User: The target is the phosphocarrier protein NPr from Klebsiella.

Target sequence: MSYLQAYIRIRNPSGLHARPAAQLVKTVKALDFPVEIAHTRHPERFVNAGSLMKLLSLGVSRGDEIIVRLPAGKEVEMVNLQALINAGLGEYID

Starting minibinder: PSEEEIRKARKRRAFLKELGKQIRELIRLIEAFIAKGGTNPKLAQQIKDTILIIELFLEDLDAV

Here is the predicted structure of the unmutated complex.
């Protein structure tokens, strides 16, 4: 299976903590295909982004990068996800 | 009980402890919301966010 990947820096003040992580899970659950995320510190350890527990287990701090992986052909959805994450997932980003 | 069952029980207990923290936070937010007249939009949003977090934890707990 072919994938699209993107590197995204997390700018949330407390990183990808429960509140923004929950917004990301909500967004991912609305999609009809899997989304996987890894921390760049361990780029081989992708987790299902539809699980809040697994997302939080990545331990993403402010300034860390994540790798987002979607099936090939989902370029529009990747752009939308990048925009949501860069906007702070419902939190203010300074 | 097996080592795997012990490990799963500890994981579930830690998960329930975190869920309990979120429930206590929700109660705190509701009390603050009421104390400020029940119209503060920031508190309303925080309540909605905390409910979503609890809901997602409950979904994950069912899968464990």
């Amino acid at each position: 299976m072919s994938y699209l990947q993107a590197y995204i820096r997390i700018r949330n003040p407390s990183g990808l903590h429960a509140r923004p992580a929950a917004q990301l899970v909500k967004t991912v659950k609305a999609l009809d295909f899997p989304v996987e995320i890894a921390h760049t510190r361990h780029p081989e350890r992708f987790v299902n982004a539809g699980s809040l527990m697994k997302l939080l287990s990545l331990g993403v701090s402010r300034g860390d990068e994540i790798i987002v992986r979607l099936p090939a052909g989902k370029e529009v959805e990747m752009v939308n996800l990048q925009a949501l994450i860069n906007a702070g997932l419902g939190e203010y980003i300074d | 009980p097996s080592e795997e069952e012990i490990r799963k029980a500890r994981k579930r207990r830690a998960f329930l402890k975190e869920l309990g923290k979120q429930i206590r936070e929700l109660i705190r937010l509701i009390e603050a919301f009421i104390a400020k007249g029940g119209t503060n939009p920031k508190l309303a949003q925080q309540i909605k966010d905390t409910i979503l977090i609890i809901e997602l934890f409950l979904e994950d707990l069912d899968a464990v």

All structures and binding outcomes here come from computation rather than experiment.

The first mutation is D49N, in the binder's second helix, where Asp49 forms a salt bridge with target Arg19. Predict which way it shifts affinity.

Reply: Downward; affinity likely drops. The variant has no reliable pose, but a neutral amide cannot pair charges with arginine, which probably explains the loss. The starting design remains the parent sequence.

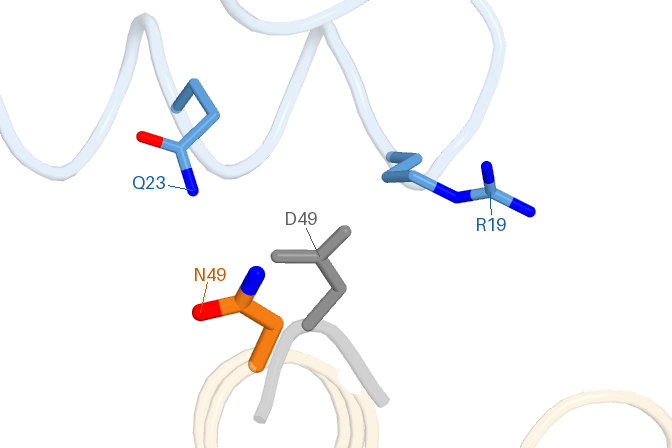
D49N beside target Arg19 and Gln23, with the old side chain in gray, the new one in orange and target residues in blue. Dashes in these pictures mark polar contacts in a single prediction; the text follows the consensus of the predictions, so the two can differ.

User: Next come L56I and D60H. Binder Leu56 rests against target Ala22, Val25, Lys29 and Leu52. Binder Asp60 touches target Ser51 and Met53 and hydrogen-bonds to the backbone of target Leu52 and Met53. Describe how this variant binds compared with the parent sequence.

Reply: It is predicted to bind far more weakly, and its placement is uncertain. Histidine may fit poorly against that backbone, and isoleucine's branching may disturb the packing, but the effects cannot be separated.

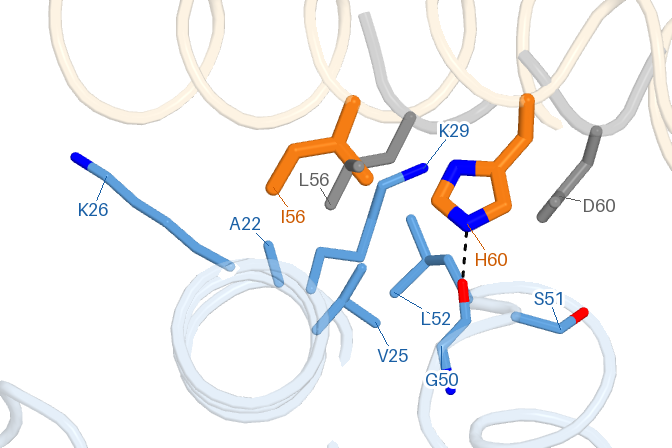
L56I and D60H with target residues including Ala22, Val25, Lys29, Ser51 and Leu52.

User: Now L56I is paired with F57Y, where binder Phe57 lies against target Leu52 and Met53. In the model, does this tighten or loosen the complex?

Reply: It loosens the modelled complex, leaving no dependable pose. Reshaping the leucine or adding a hydroxyl to the ring could each upset a largely nonpolar contact.

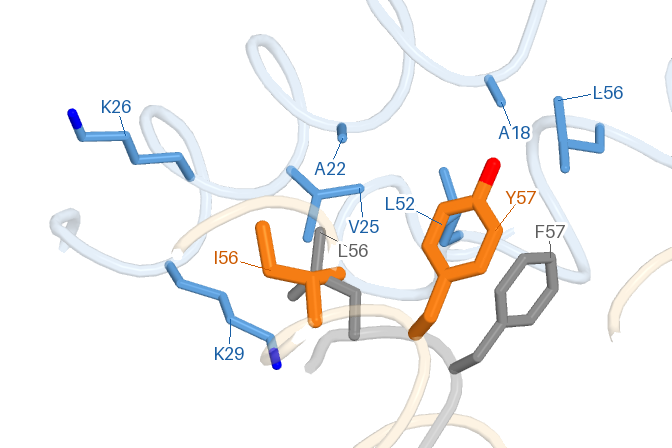
L56I and F57Y near target Ala18, Ala22, Val25, Leu52 and Leu56.

User: L56W replaces the same leucine, while E59Y replaces a binder glutamate salt-bridged to target Lys29. Which way does affinity move?

Reply: Downward, according to the prediction. The new contacts are unclear, though tryptophan may be too bulky for the leucine's place, and tyrosine gives up the charge facing the lysine.

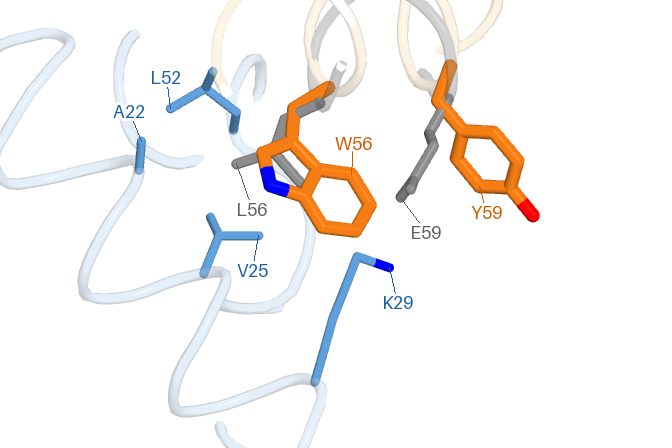
L56W and E59Y with target Ala22, Val25, Lys29 and Leu52.

User: How does a variant with L52Y and D60K compare with the parent sequence? Binder Leu52 sits against target Ala22 and Lys26, and Asp60 holds the target backbone.

Reply: It is expected to bind more weakly, with no trustworthy pose. A lysine side chain cannot accept hydrogen bonds as aspartate does, and tyrosine might crowd the target helix. Either could be responsible.

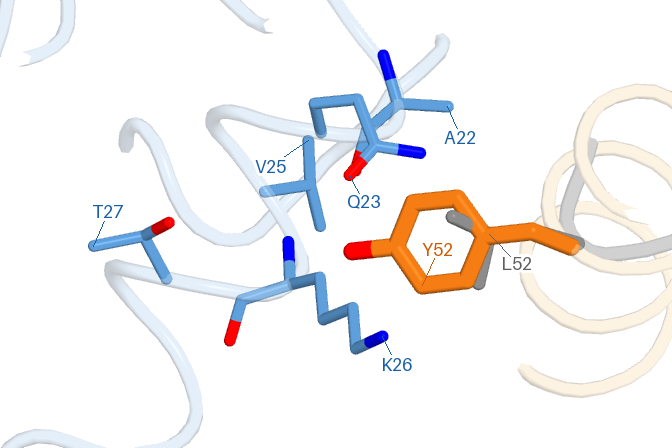
L52Y near target Ala22, Gln23 and Lys26, with the variant laid onto the parent's pose.

User: K11F changes a first-helix lysine with no lasting target contact, and E59D shortens the acid paired with target Lys29. Together, do they tighten or loosen the complex?

Reply: They tighten the modelled complex. Binder Phe11 now lies against target Met53 and Lys54, while Asp59 keeps the salt bridge and also packs against target Lys29. The ring plausibly buries more nonpolar surface, and the shorter acid may sit more snugly, but neither can be credited alone. Both enter the parent sequence.

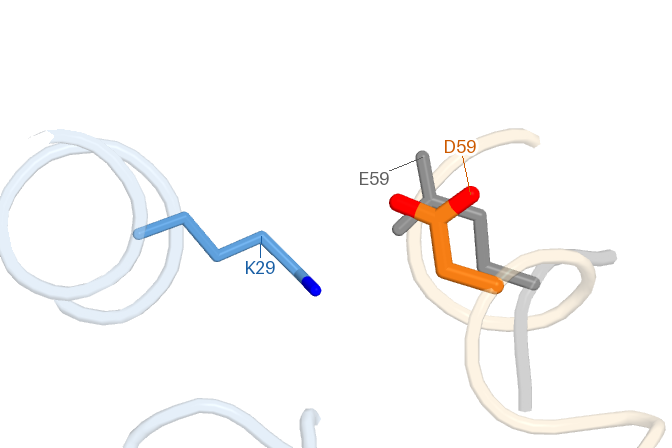
E59D beside target Lys29.

User: Predict the effect of D59Y alone, replacing the aspartate that touches and pairs with target Lys29.

Reply: Affinity likely drops. The model cannot place this variant with confidence, but the result suggests that the lysine prefers a compact acid to a large, neutral ring.

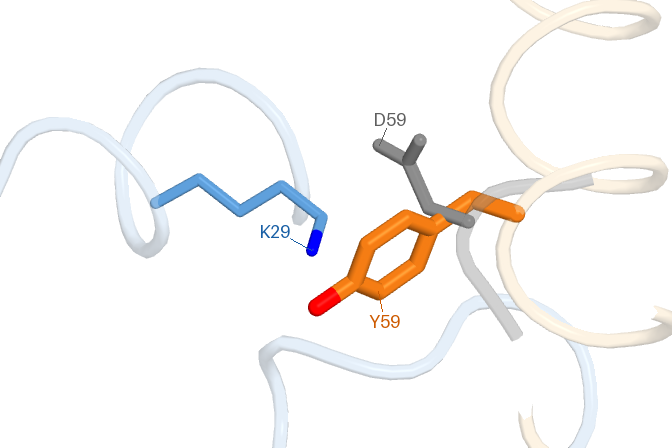
D59Y beside target Lys29.

User: L52Y returns, now with D60Q. Binder Leu52 still touches target Ala22 and Lys26, and Asp60 hydrogen-bonds to target Ser51 as well as the adjoining backbone. Describe the binding.

Reply: It is predicted to be much weaker than that of the parent sequence, with no settled pose. Glutamine is longer than aspartate and uncharged, so it may suit the site poorly, although the tyrosine could also contribute.

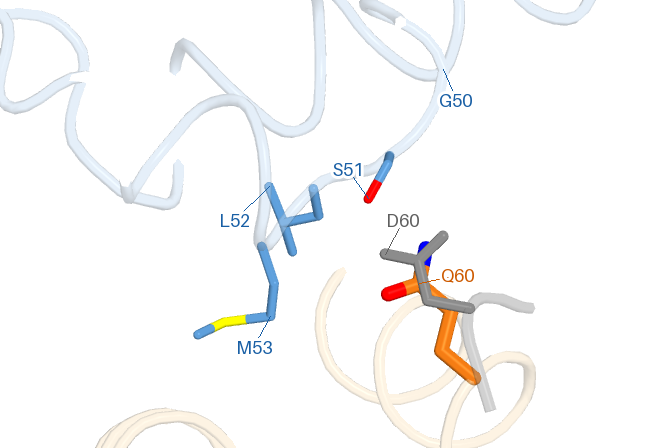
D60Q with target Gly50, Ser51, Leu52 and Met53.

User: Do F11Y and I53F tighten or loosen the complex? Binder Phe11 covers target Met53 and Lys54, and binder Ile53 meets target Ala18.

Reply: They loosen the modelled complex greatly, and the new contacts are unresolved. There may be too little room for phenylalanine against the target helix, though a cost from the hydroxyl at binder position 11 cannot be excluded.

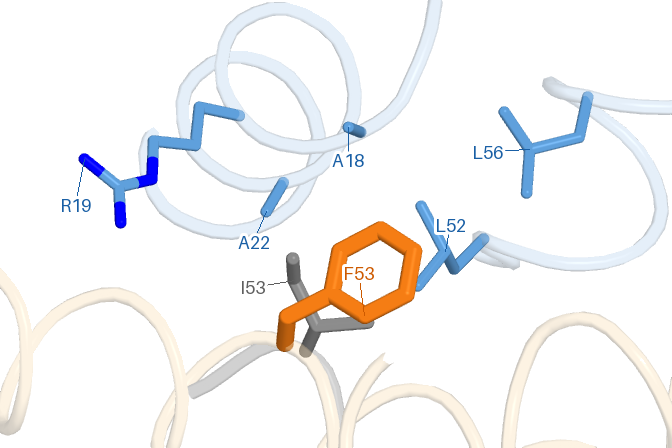
I53F among target Ala18, Arg19, Ala22, Leu52 and Leu56.

User: D59P and D60S replace two neighboring binder acids, one paired with target Lys29 and the other bonded to target Ser51 and the nearby backbone. Which way does affinity shift?

Reply: Downward; affinity likely falls steeply. No reliable pose emerges. Proline tends to disrupt helices, serine may be too short to reach the aspartate's partners, and both negative charges disappear at once.

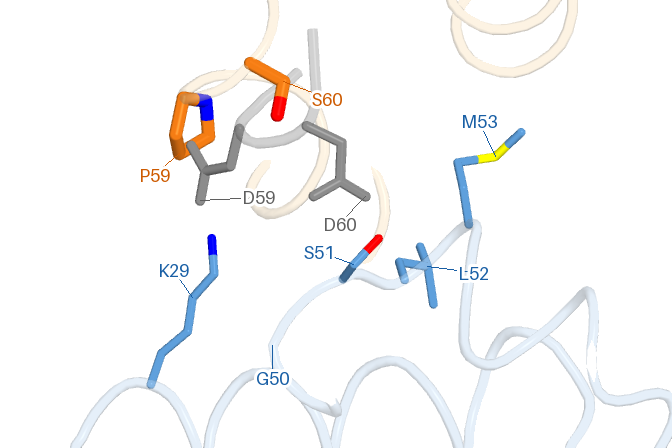
D59P and D60S with target Lys29, Ser51, Leu52 and Met53.

User: Another variant combines D60S, at that same hydrogen-bonding site, with Q22M. Gln22, in the binder's first helix, only grazes target Ala18. How does it bind relative to the parent sequence?

Reply: Far more weakly, by prediction, and its pose is uncertain. Losing the aspartate seems the likelier cause given its close ties to the target, but the methionine's effect is not isolated.

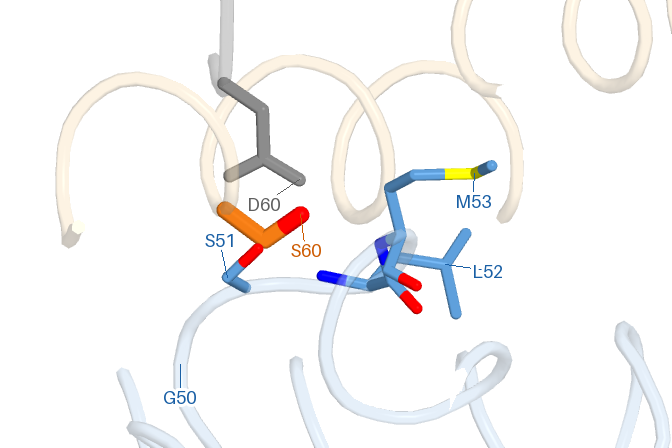
D60S near target Ser51, Leu52 and Met53, with the variant laid onto the parent's pose.

User: Q45L and I53Y both lie in the binder's second helix. Gln45 makes no consistent target contact, while Ile53 touches target Ala18. Is the complex tighter or looser?

Reply: Much looser in the model, with no clear arrangement of the chains. Both variants with an aromatic ring at binder position 53 fare badly, which suggests limited space there, although each carries a second mutation.

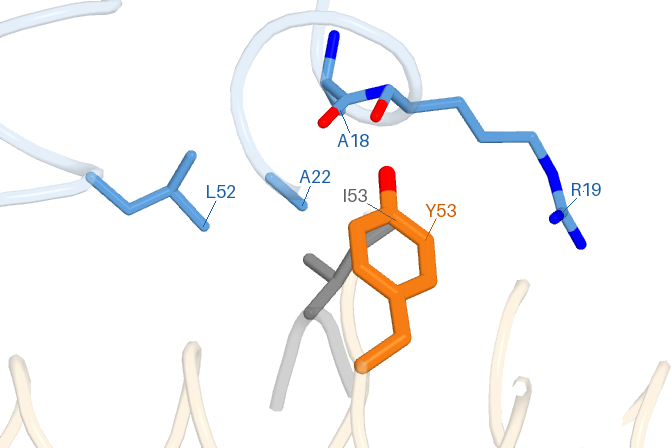
I53Y among target Ala18, Arg19, Ala22 and Leu52.

User: F15A changes a first-helix phenylalanine that leans on target Met53. Predict the direction of the affinity change.

Reply: Upward; affinity likely rises substantially. Binder Ala15 still touches target Met53, so the contacts alone do not explain the gain. Perhaps the ring crowds the methionine, which binder Phe11 and Phe57 also touch, whereas a methyl group leaves it room. Alanine also favors helix formation. F15A joins the parent sequence.

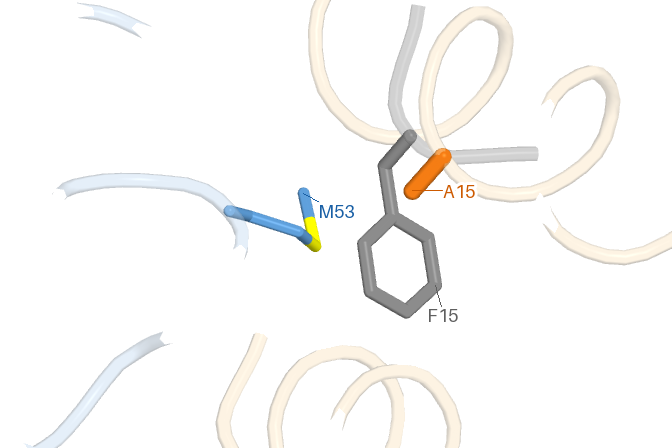
F15A beside target Met53.

User: Describe the variant with E3P and F57V. Binder Glu3 has no stable target contact, while Phe57 touches target Leu52, Met53 and Leu56.

Reply: It is predicted to bind more tightly than the parent sequence. Val57 keeps only the contact with target Met53, which binder Glu18 now reaches too, and Pro3 stays off the interface. A smaller residue at 57 may let the helices settle around the methionine, while proline is often tolerated at the start of a helix. Their separate contributions are unknown, and both are carried forward.

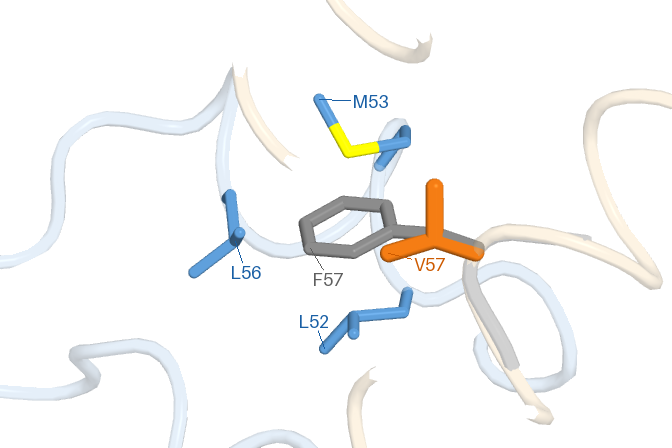
F57V with target Leu52, Met53 and Leu56.

User: E18Y changes that glutamate on target Met53, and D59S changes the acid paired with target Lys29. Do they tighten or loosen the complex?

Reply: Neither; the modelled complex is about as tight as before. Binder Tyr18 touches target Met53 and Leu56, Ser59 hydrogen-bonds to target Lys29, and binder Ile53 gains contact with target Leu52. Added packing may offset the lost salt bridge, or both mutations may be nearly neutral. The parent sequence stays as it is.

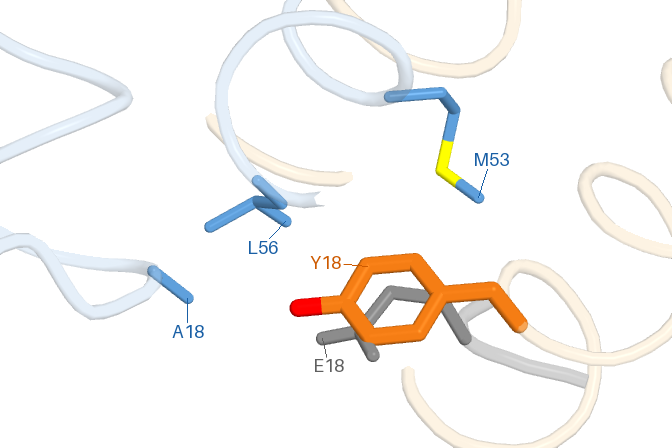
E18Y with target Ala18, Met53 and Leu56.

User: R13N is in the binder's first helix and E55K in its second. Neither original residue steadily engages the target. Which way does affinity go?

Reply: Neither direction; affinity is likely about the same. The replacements also make no lasting contact, which probably explains why these charge changes matter little. They are not kept.

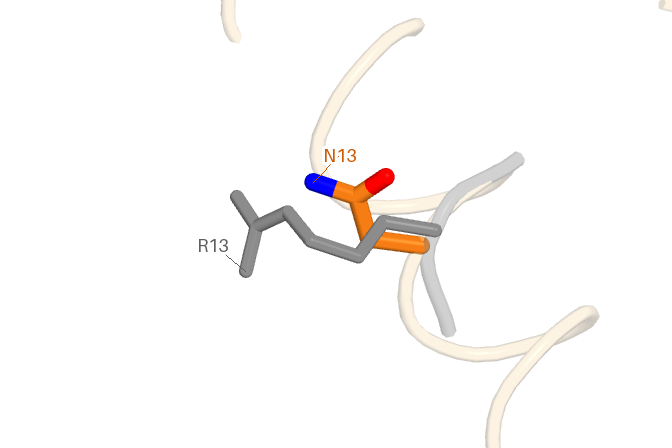
R13N, with no target residue close enough to be drawn.

User: D60N swaps an acid for its amide. Binder Asp60 touches target Ser51 and Met53, and hydrogen-bonds to that serine and the backbone of target Leu52 and Met53. How does this variant compare?

Reply: It is predicted to bind far more weakly and is not adopted. Asn60 keeps all those contacts, so they do not explain the drop. Elsewhere, binder Asp59 loses its salt bridge to target Lys29, while binder Glu18 and Ile53 gain contacts with target Leu56 and Arg19, respectively. A plausible inference is that the charge itself matters: target Leu52 and Met53 begin a helix, where exposed backbone NH groups favor a carboxylate over a neutral amide.

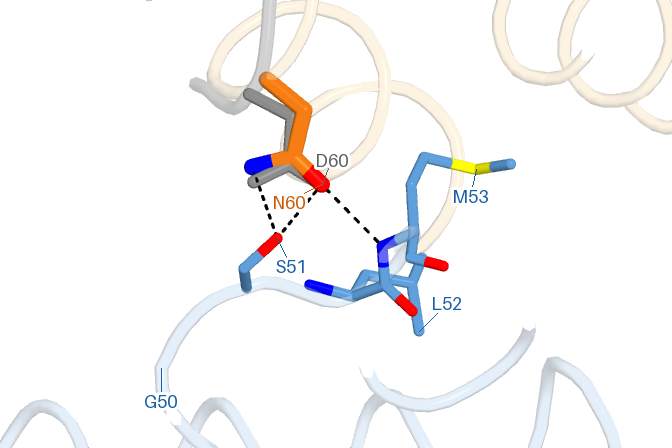
D60N with target Gly50, Ser51, Leu52 and Met53.

User: R7E reverses the charge of a first-helix arginine with no persistent target contact. Does it tighten or loosen the complex?

Reply: Neither; modelled binding is essentially unchanged. Binder Glu7 also stays clear of the target, probably too far away for its charge to matter. The parent sequence retains Arg7.

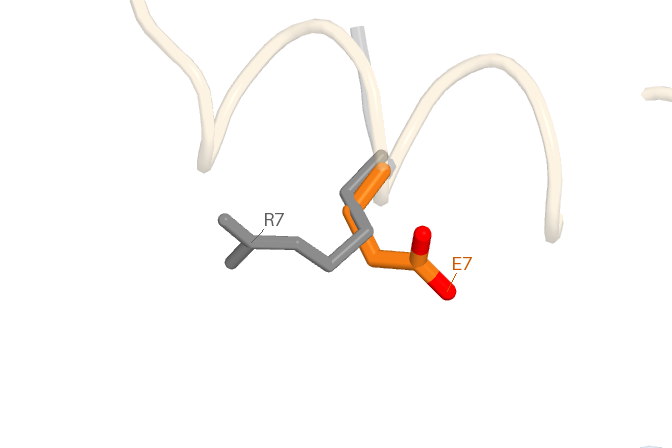
R7E, with no target residue near enough to appear.

User: Which design ranks best overall?

Reply: The one carrying E3P, K11F, F15A, F57V and E59D. It is predicted to bind far better than the starting design, and its interface is modelled with confidence.

Best sequence: PSPEEIRKARFRRAALKELGKQIRELIRLIEAFIAKGGTNPKLAQQIKDTILIIELVLDDLDAV

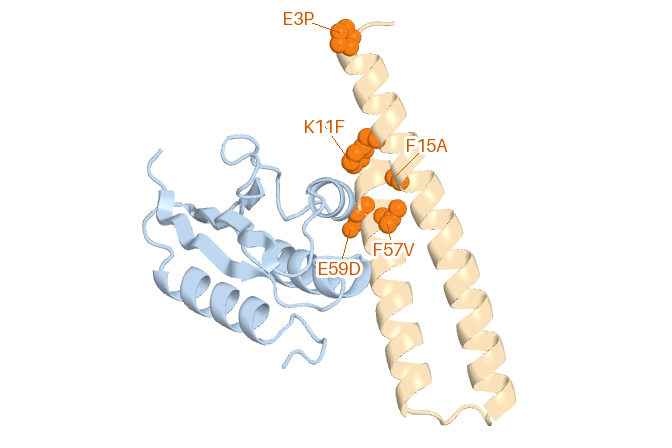
The whole final complex, with the target in pale blue, the binder in pale orange and side chains that differ from the start as orange spheres.

User: What does this target want from a binder?

Reply: The predictions favor a second helix with an aliphatic center flanked by acids. The clearest preference is for binder Asp60, facing target Ser51 and the backbone of target Leu52 and Met53. Every variant replacing it ranks lower, even with asparagine. Binder Asp49 is favored opposite target Arg19, and Asp59 opposite target Lys29, although serine at 59 is tolerated alongside E18Y.

Between those acids, binder Leu52, Ile53 and Leu56 cover the target surface formed by Ala18, Ala22, Val25, Lys26, Lys29 and Leu52. Around target Met53, the predictions favor binder Phe11 together with the smaller Ala15 and Val57, with Glu18 alongside. Of these, only the benefit of Ala15 is shown in isolation.

The changes to avoid, by these predictions, are removing the charge at binder position 49 or 60, restoring phenylalanine at 15, and placing tyrosine at 59. Aromatic rings at binder positions 52, 53 and 56, and isoleucine at 56, also look unfavorable, though that evidence comes entirely from paired mutations.